Target, a Mor transcription activator domain-containing protein from Bacillota: MNYKNAASILPASLLEQLQDYVQGGYLYIPKKEDQHKKWGDKTGSRTRTSQRNQRIRKDYHSGMSIEKLSDTYFLSVHTIRKIVYGR

Starting design, a 64-residue minibinder: SVEEVIELLRALGRAKGDKPTTRRLIIELAKATNDYIAEQGLPGSAEEMVRQAAREALEAVDNQ

Predicted structure:
């Protein structure tokens, strides 16, 4: 299985864990034979990002930890800190 | 690509491995992808799609 495009996104340790999962037969990934998908150009709305950030800030001020926010919203701790501290 | 990660997340939701390991993979894959989306200036709709796929994958693992 070729994860070359995902490898440019992922930390090495995470990529290794995914490779082990596939090799162990726990995970079926569609086999992309010579497919190169670079069609990730999505036009999105900054309104959605602003609404997400508002919810994150509300949850933080309600007492939710940065670590819990990270897992809940699927954002790194670094990104959560930037949102709640306004940077 | 982000689309490949979304397919990975869906596949993880159906994986037959250890559930705690699978949940952690889903969470970390989604976090890494959202960091990439932010670093590349990709639109917030891409992140929302990743978040939705990750939530659905976690629910699928929990319902196995």
């Amino acid at each position: 299985m070729n994860y070359k495009n995902a490898a440019s996104i992922l930390p090495a340790s995470l990529l290794e864990q995914l490779q082990d999962y596939v090799q162990g037969g726990y995970l079926y990934i569609p086999k992309k034979e010579d497919q190169h998908k670079k069609w990730g150009d999505k036009t999105g709305s900054r309104t959605r990002t602003s609404q997400r950030n508002q919810r994150i800030r509300k949850d933080y001020h309600s007492g939710m930890s940065i670590e819990k926010l990270s897992d809940t919203y699927f954002l790194s701790v670094h990104t959560i800190r930037k949102i709640v501290y306004g940077r | 690509s982000v689309e490949e990660v979304i397919e990975l997340l869906r596949a993880l939701g159906r994986a037959k491995g250890d559930k705690p390991t699978t949940r952690r993979l889903i969470i970390e894959l989604a976090k890494a992808t959202n960091d990439y989306i932010a670093e590349q200036g990709l639109p917030g709709s891409a992140e929302e799609m990743v978040r939705q796929a990750a939530r659905e994958a976690l629910e699928a693992v929990d319902n196995q």

The site has two main patches. In one, binder helices 1 and 2 cover the target's hydrophobic Leu10, Leu14, Leu18, Tyr21, Leu27 and Ile29. In the other, helices 2 and 3 surround target Phe74 and form salt bridges with target Asp71, Arg48 and Arg52. All structures and binding outcomes here are computational estimates, and none has been measured. Each variant is built on and compared with the working design, the best so far.

The first variant, K31R with A54M, ranks far lower than the starting design. Binder Lys31 in helix 2 hydrogen-bonds to target Ser70, pairs with Asp71 and lies along Phe74 and Leu75, while binder Ala54 in helix 3 also meets Phe74. Larger side chains might crowd this ring, but the variant cannot be placed reliably, so the cause is uncertain.

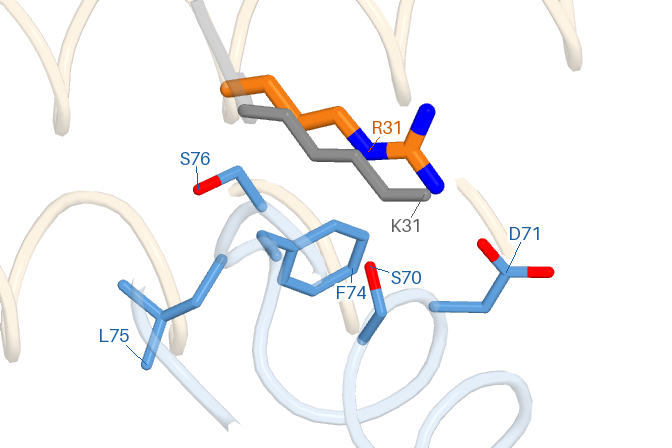
K31R is overlaid on the earlier pose near target Ser70, Asp71 and Phe74, with the old side chain gray, the new one orange and target residues blue. The close-ups each come from a single predicted structure, whose polar contacts are dashed; some don't hold up in repeat predictions, and the text doesn't count them.

K31E with S45E is expected to hurt. Binder Ser45 in helix 3 only grazes target Lys42 and Arg48, whereas glutamate at binder position 31 would face the acidic target Asp71. Repulsion is plausible, though no dependable model of the complex confirms it.

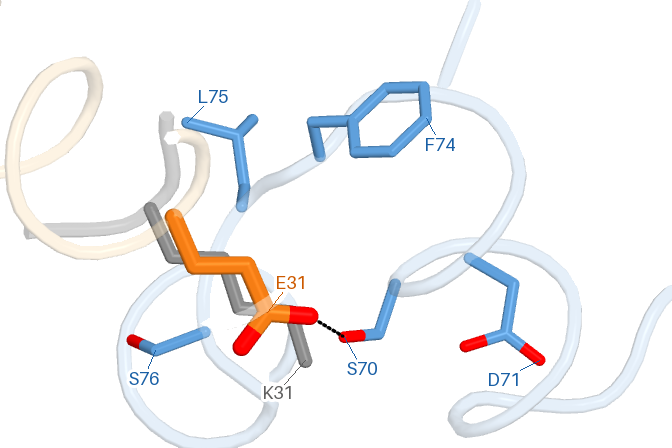
K31E is shown with target Ser70, Asp71 and Phe74.

R51Q alone ranks lower. Binder Arg51 in helix 3 rests against target Tyr73 and Phe74, close to the like-charged target Arg55. Glutamine removes that charge, keeps Phe74 and hydrogen-bonds to the Tyr73 backbone. However, binder Glu47 loses its packing against target Arg52, as does binder Arg55 against Phe74, which may outweigh the gain.

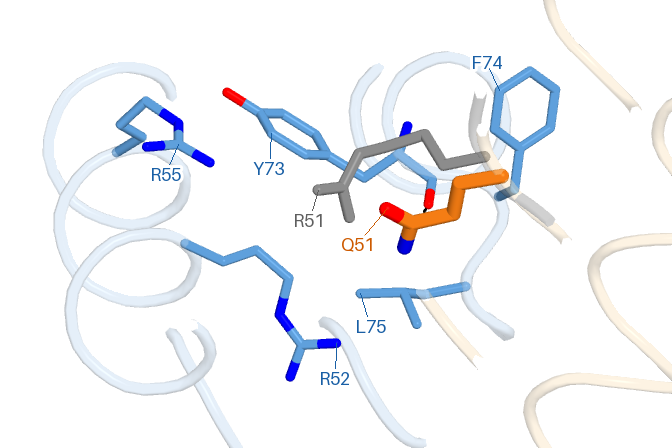
R51Q is shown with target Arg55, Tyr73 and Phe74.

L25K, in helix 2, is expected to hurt. The leucine sits against target Gln17, Leu18 and Tyr21, and lysine retains only Tyr21. Binder Leu29 gains target Leu14, but the backbone hydrogen bond between binder Lys16 and target Tyr26 disappears. A charged side chain probably suits this largely nonpolar patch poorly.

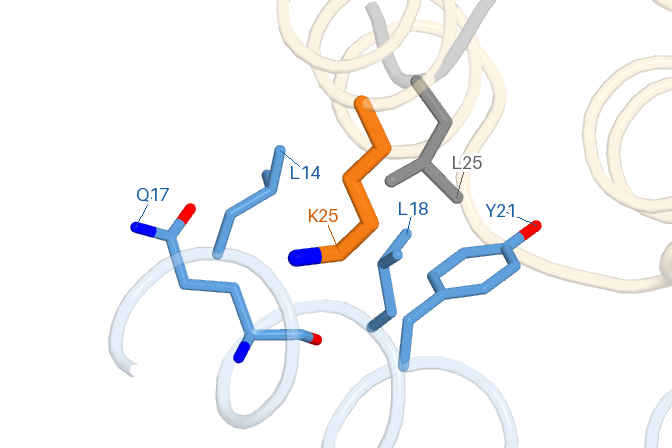
L25K is shown with target Gln17, Leu18 and Tyr21.

Combining E4K and E47N gives a far lower rank. Binder Glu4 in helix 1 contacts target Asn5, and binder Glu47 forms a salt bridge with target Arg52 that neutral asparagine cannot reproduce. That loss may matter, but the edits are not separated and the variant's placement is uncertain.

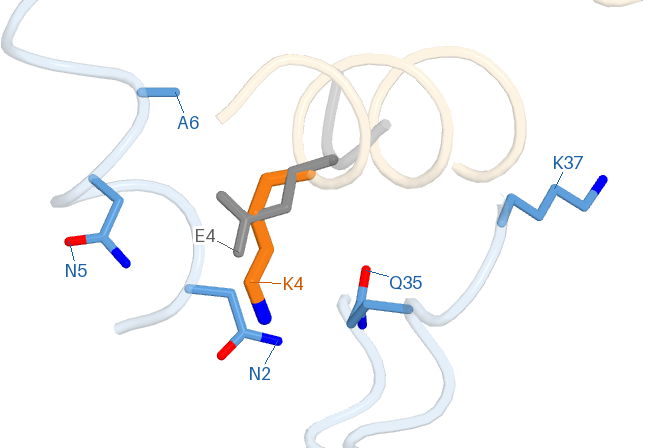
E4K is shown with target Asn2, Asn5 and Lys37.

G44A with R51N ranks higher and becomes the working design. In helix 3, binder Gly44 hardly reaches the target, whereas alanine lies against target Ser45 and hydrogen-bonds to it through its backbone. Binder Asn51 keeps target Phe74 without placing a positive charge near target Arg55. Elsewhere, binder Gly41 gains a hydrogen bond to target Lys42, and binder Asp35 loses one to target Ser76. Since R51Q also removes the charge yet ranks lower, charge relief alone is an insufficient explanation, and either edit could be responsible.

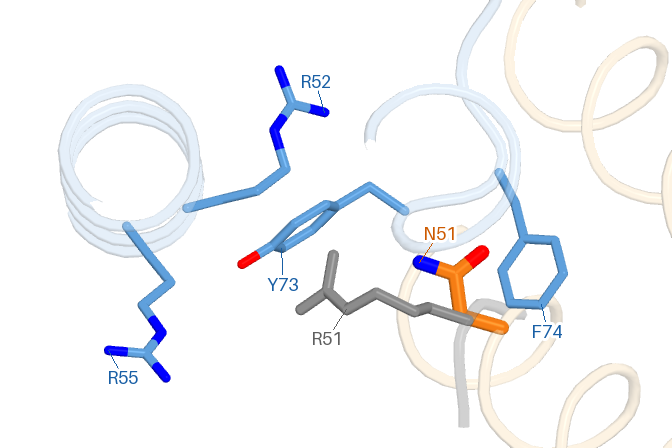
R51N is shown with target Arg55, Tyr73 and Phe74.

D18V with T21F ranks lower. Binder Asp18, in a loop, makes a backbone hydrogen bond to target Tyr21, which valine only brushes. Phenylalanine at binder position 21 meets the same ring as the threonine does. The lost bond may contribute, as may the lost contact between binder Ile27 and target Asp71.

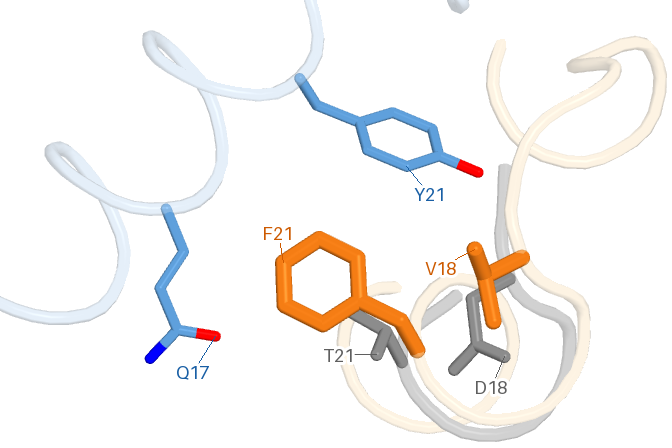
T21F and D18V are shown with target Gln17 and Tyr21.

S1N leaves the rank about the same. The binder's first residue skims target Asn5 and Ile9 as serine and only Asn5 as asparagine, consistent with a peripheral role.

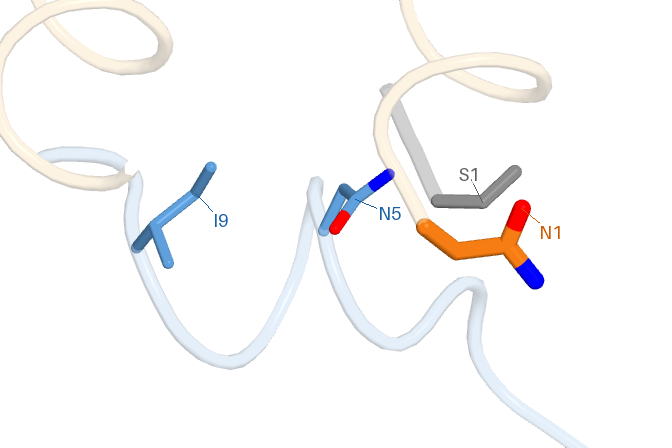
S1N is shown with target Asn5 and Ile9.

E3Y with A30S makes little difference. In helix 1, tyrosine retains the glutamate's contact with target Trp39, adds Lys37 and hydrogen-bonds to the Lys38 backbone, although binder Ile6 loses Trp39. In helix 2, serine meets target Phe74 as alanine does, suggesting that either small residue fits.

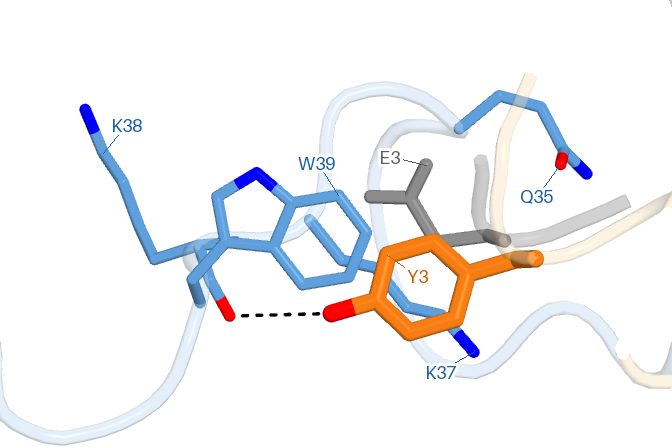
E3Y is shown with target Lys37, Lys38 and Trp39.

Paired instead with N51E, E3Y gives a variant that ranks lower. The tyrosine now touches target His36, Lys37 and Trp39, and binder Glu51 still meets target Phe74. The preceding result casts suspicion on N51E, perhaps because a carboxylate is unfavorable beside that ring, but the edit is not tested alone.

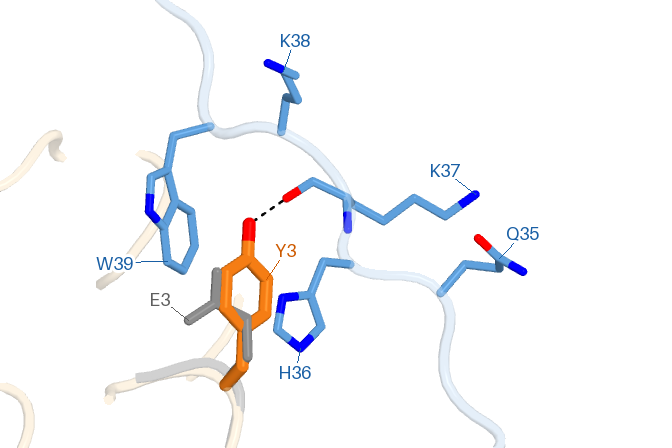
E3Y is shown with target His36, Lys37 and Trp39.

K31N with E47M is expected to hurt greatly. These edits remove the binder charges that pair with target Asp71 and Arg52. Losing both salt bridges is a likely explanation, although no reliable bound arrangement emerges.

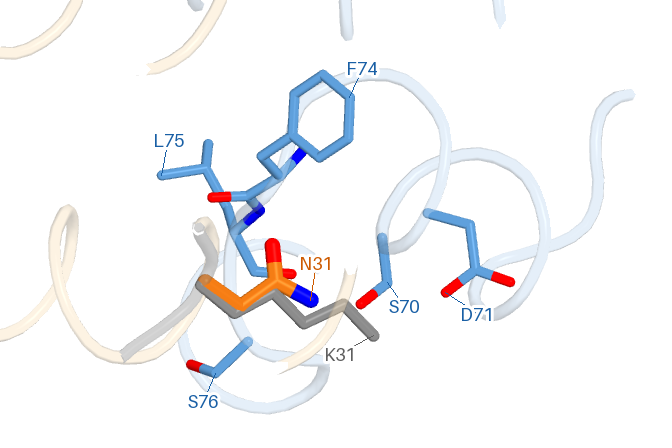
K31N is overlaid on the earlier pose near target Ser70, Asp71 and Phe74.

With V2I, the rank is essentially unchanged. Valine and isoleucine in helix 1 both lean on target Trp39, and the extra carbon brings no new partner.

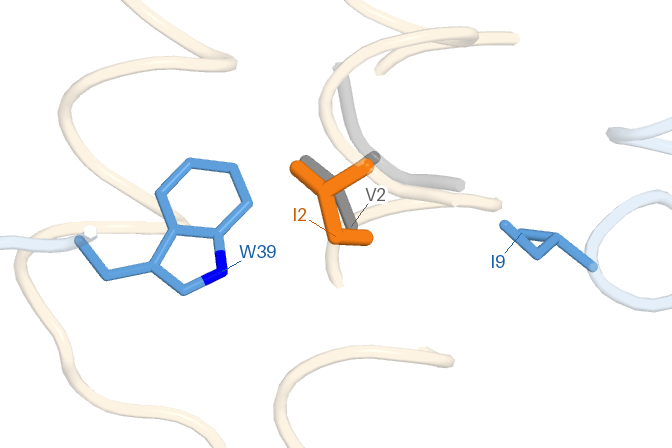
V2I is shown with target Ile9 and Trp39.

K16V with P43H, both in loops, ranks about level with the working design. Binder position 16 keeps its hydrogen bond to target Tyr26, which needs only backbone atoms. At binder position 43, histidine keeps target Lys42, adds a hydrogen bond to its backbone and trades Trp39 for Gly40 and Ser45, with no evident net benefit.

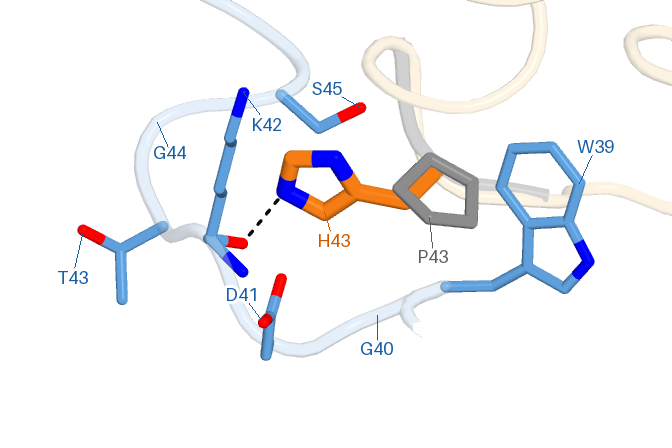
P43H is shown with target Trp39, Gly40, Lys42 and Ser45.

K31I with N51I ranks far lower. Both binder positions border target Phe74, but isoleucine cannot replace the lysine's polar bonds to target Ser70 and Asp71. Hydrophobicity alone seems inadequate here, though the variant has no trustworthy placement to inspect.

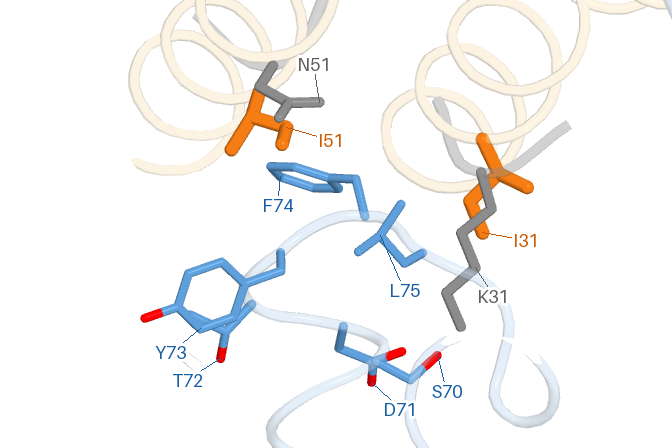
K31I and N51I are overlaid on the earlier pose near target Ser70, Asp71 and Phe74.

D35E with A38I is expected to help, and both helix 2 edits enter the working design. Binder Asp35 scarcely reaches target Ser76 and Thr79. Glutamate, one carbon longer, hydrogen-bonds to both hydroxyls and to the Ser76 backbone. Binder Ile38 lightly touches target Leu75 and Thr79, where alanine has no steady contact. The glutamate's reach is an appealing explanation, but the isoleucine may also contribute.

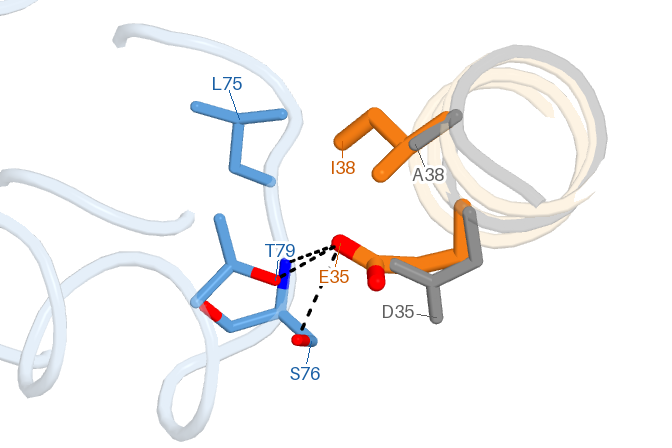
D35E and A38I are shown with target Leu75, Ser76 and Thr79.

E7R has no appreciable effect on rank. The binder shifts, but neither side chain at this helix 1 position holds a steady target contact, which may explain why charge reversal is tolerated.

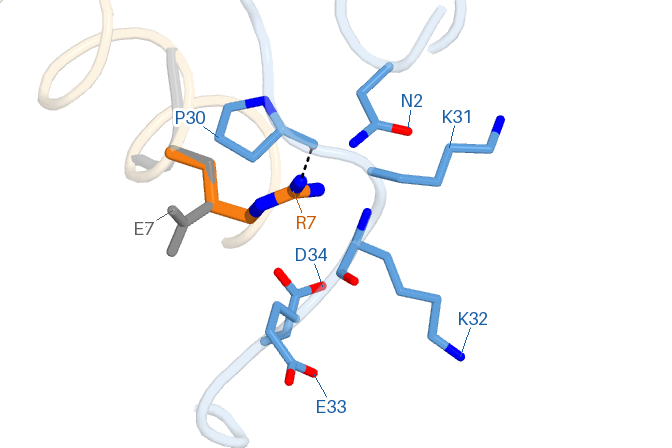
E7R is shown with target Pro30, Lys32 and Glu33.

A15I ranks about the same. In this binder loop, isoleucine keeps the alanine's contact with target Tyr21 and adds Leu27. Binder Leu12 meanwhile loses Leu27, and binder Lys16 its backbone bond to target Tyr26, so the changes may cancel.

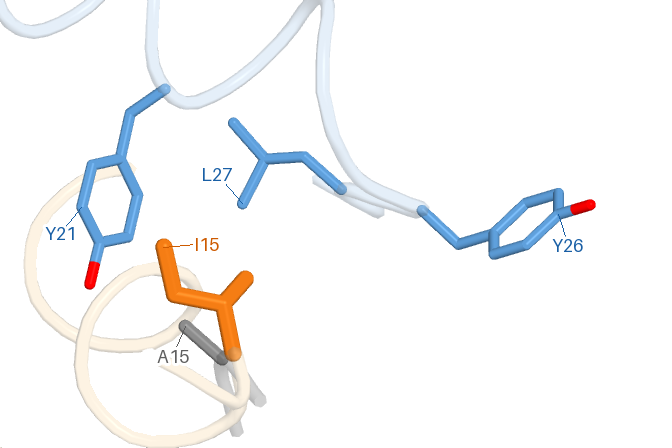
A15I is shown with target Tyr21, Tyr26 and Leu27.

V5P ranks higher and is kept. Binder Val5, early in helix 1, only grazes target Ile9, and proline makes no steady contact. The binder shifts, and its Val2 and Glu3 leave target Trp39. Proline restricts the backbone and may reshape the start of the helix, but the contacts do not explain the gain.

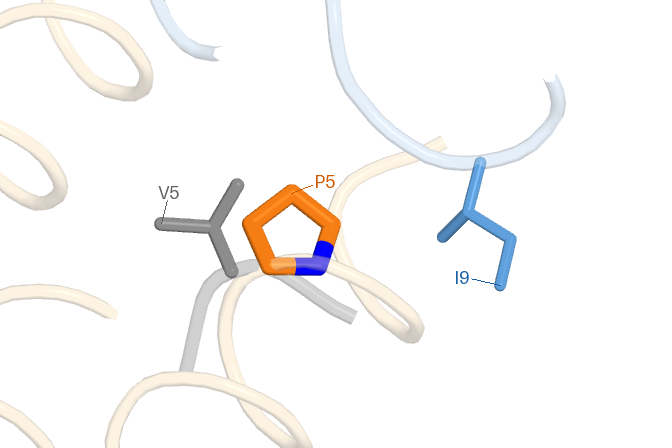
V5P is shown with target Ile9.

The best design overall carries V5P, D35E, A38I, G44A and R51N, has a confidently predicted interface and ranks far higher than the start: SVEEPIELLRALGRAKGDKPTTRRLIIELAKATNEYIIEQGLPASAEEMVNQAAREALEAVDNQ

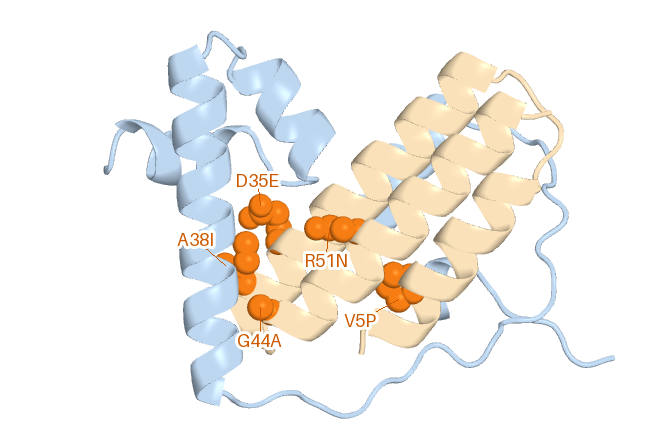
The final complex is shown with the target pale blue, the binder pale orange and the side chains that differ from the start as orange spheres.

The predictions favor a binder that surrounds target Phe74 with Ile27, Ala30, Lys31, Asn51, Ala54, Arg55 and Leu58, while its Asn34 hydrogen-bonds to the Phe74 backbone. Lysine appears best suited to position 31, combining nonpolar contact with bonds to target Ser70 and Asp71. Every replacement tried ranks lower, although each comes with a second edit. Nearby, the favored design has glutamates at binder positions 35, 47 and 48, the first reaching target Ser76 and Thr79 and the others pairing with Arg52 and Arg48. It also sets binder Ala44 against target Ser45 and binder Arg24 against target Asp71. The hydrophobic patch is met by nonpolar side chains, notably binder Leu8, Leu25 and Leu29, and proline is favored at binder position 5.

The predictions argue against lysine at binder position 25 and glutamine at 51 and, less directly, against removing the charges at 31 and 47 or adding an acid at 51. Larger side chains at binder positions 1, 2, 3 and 15 bring no predicted benefit, even where they add contacts.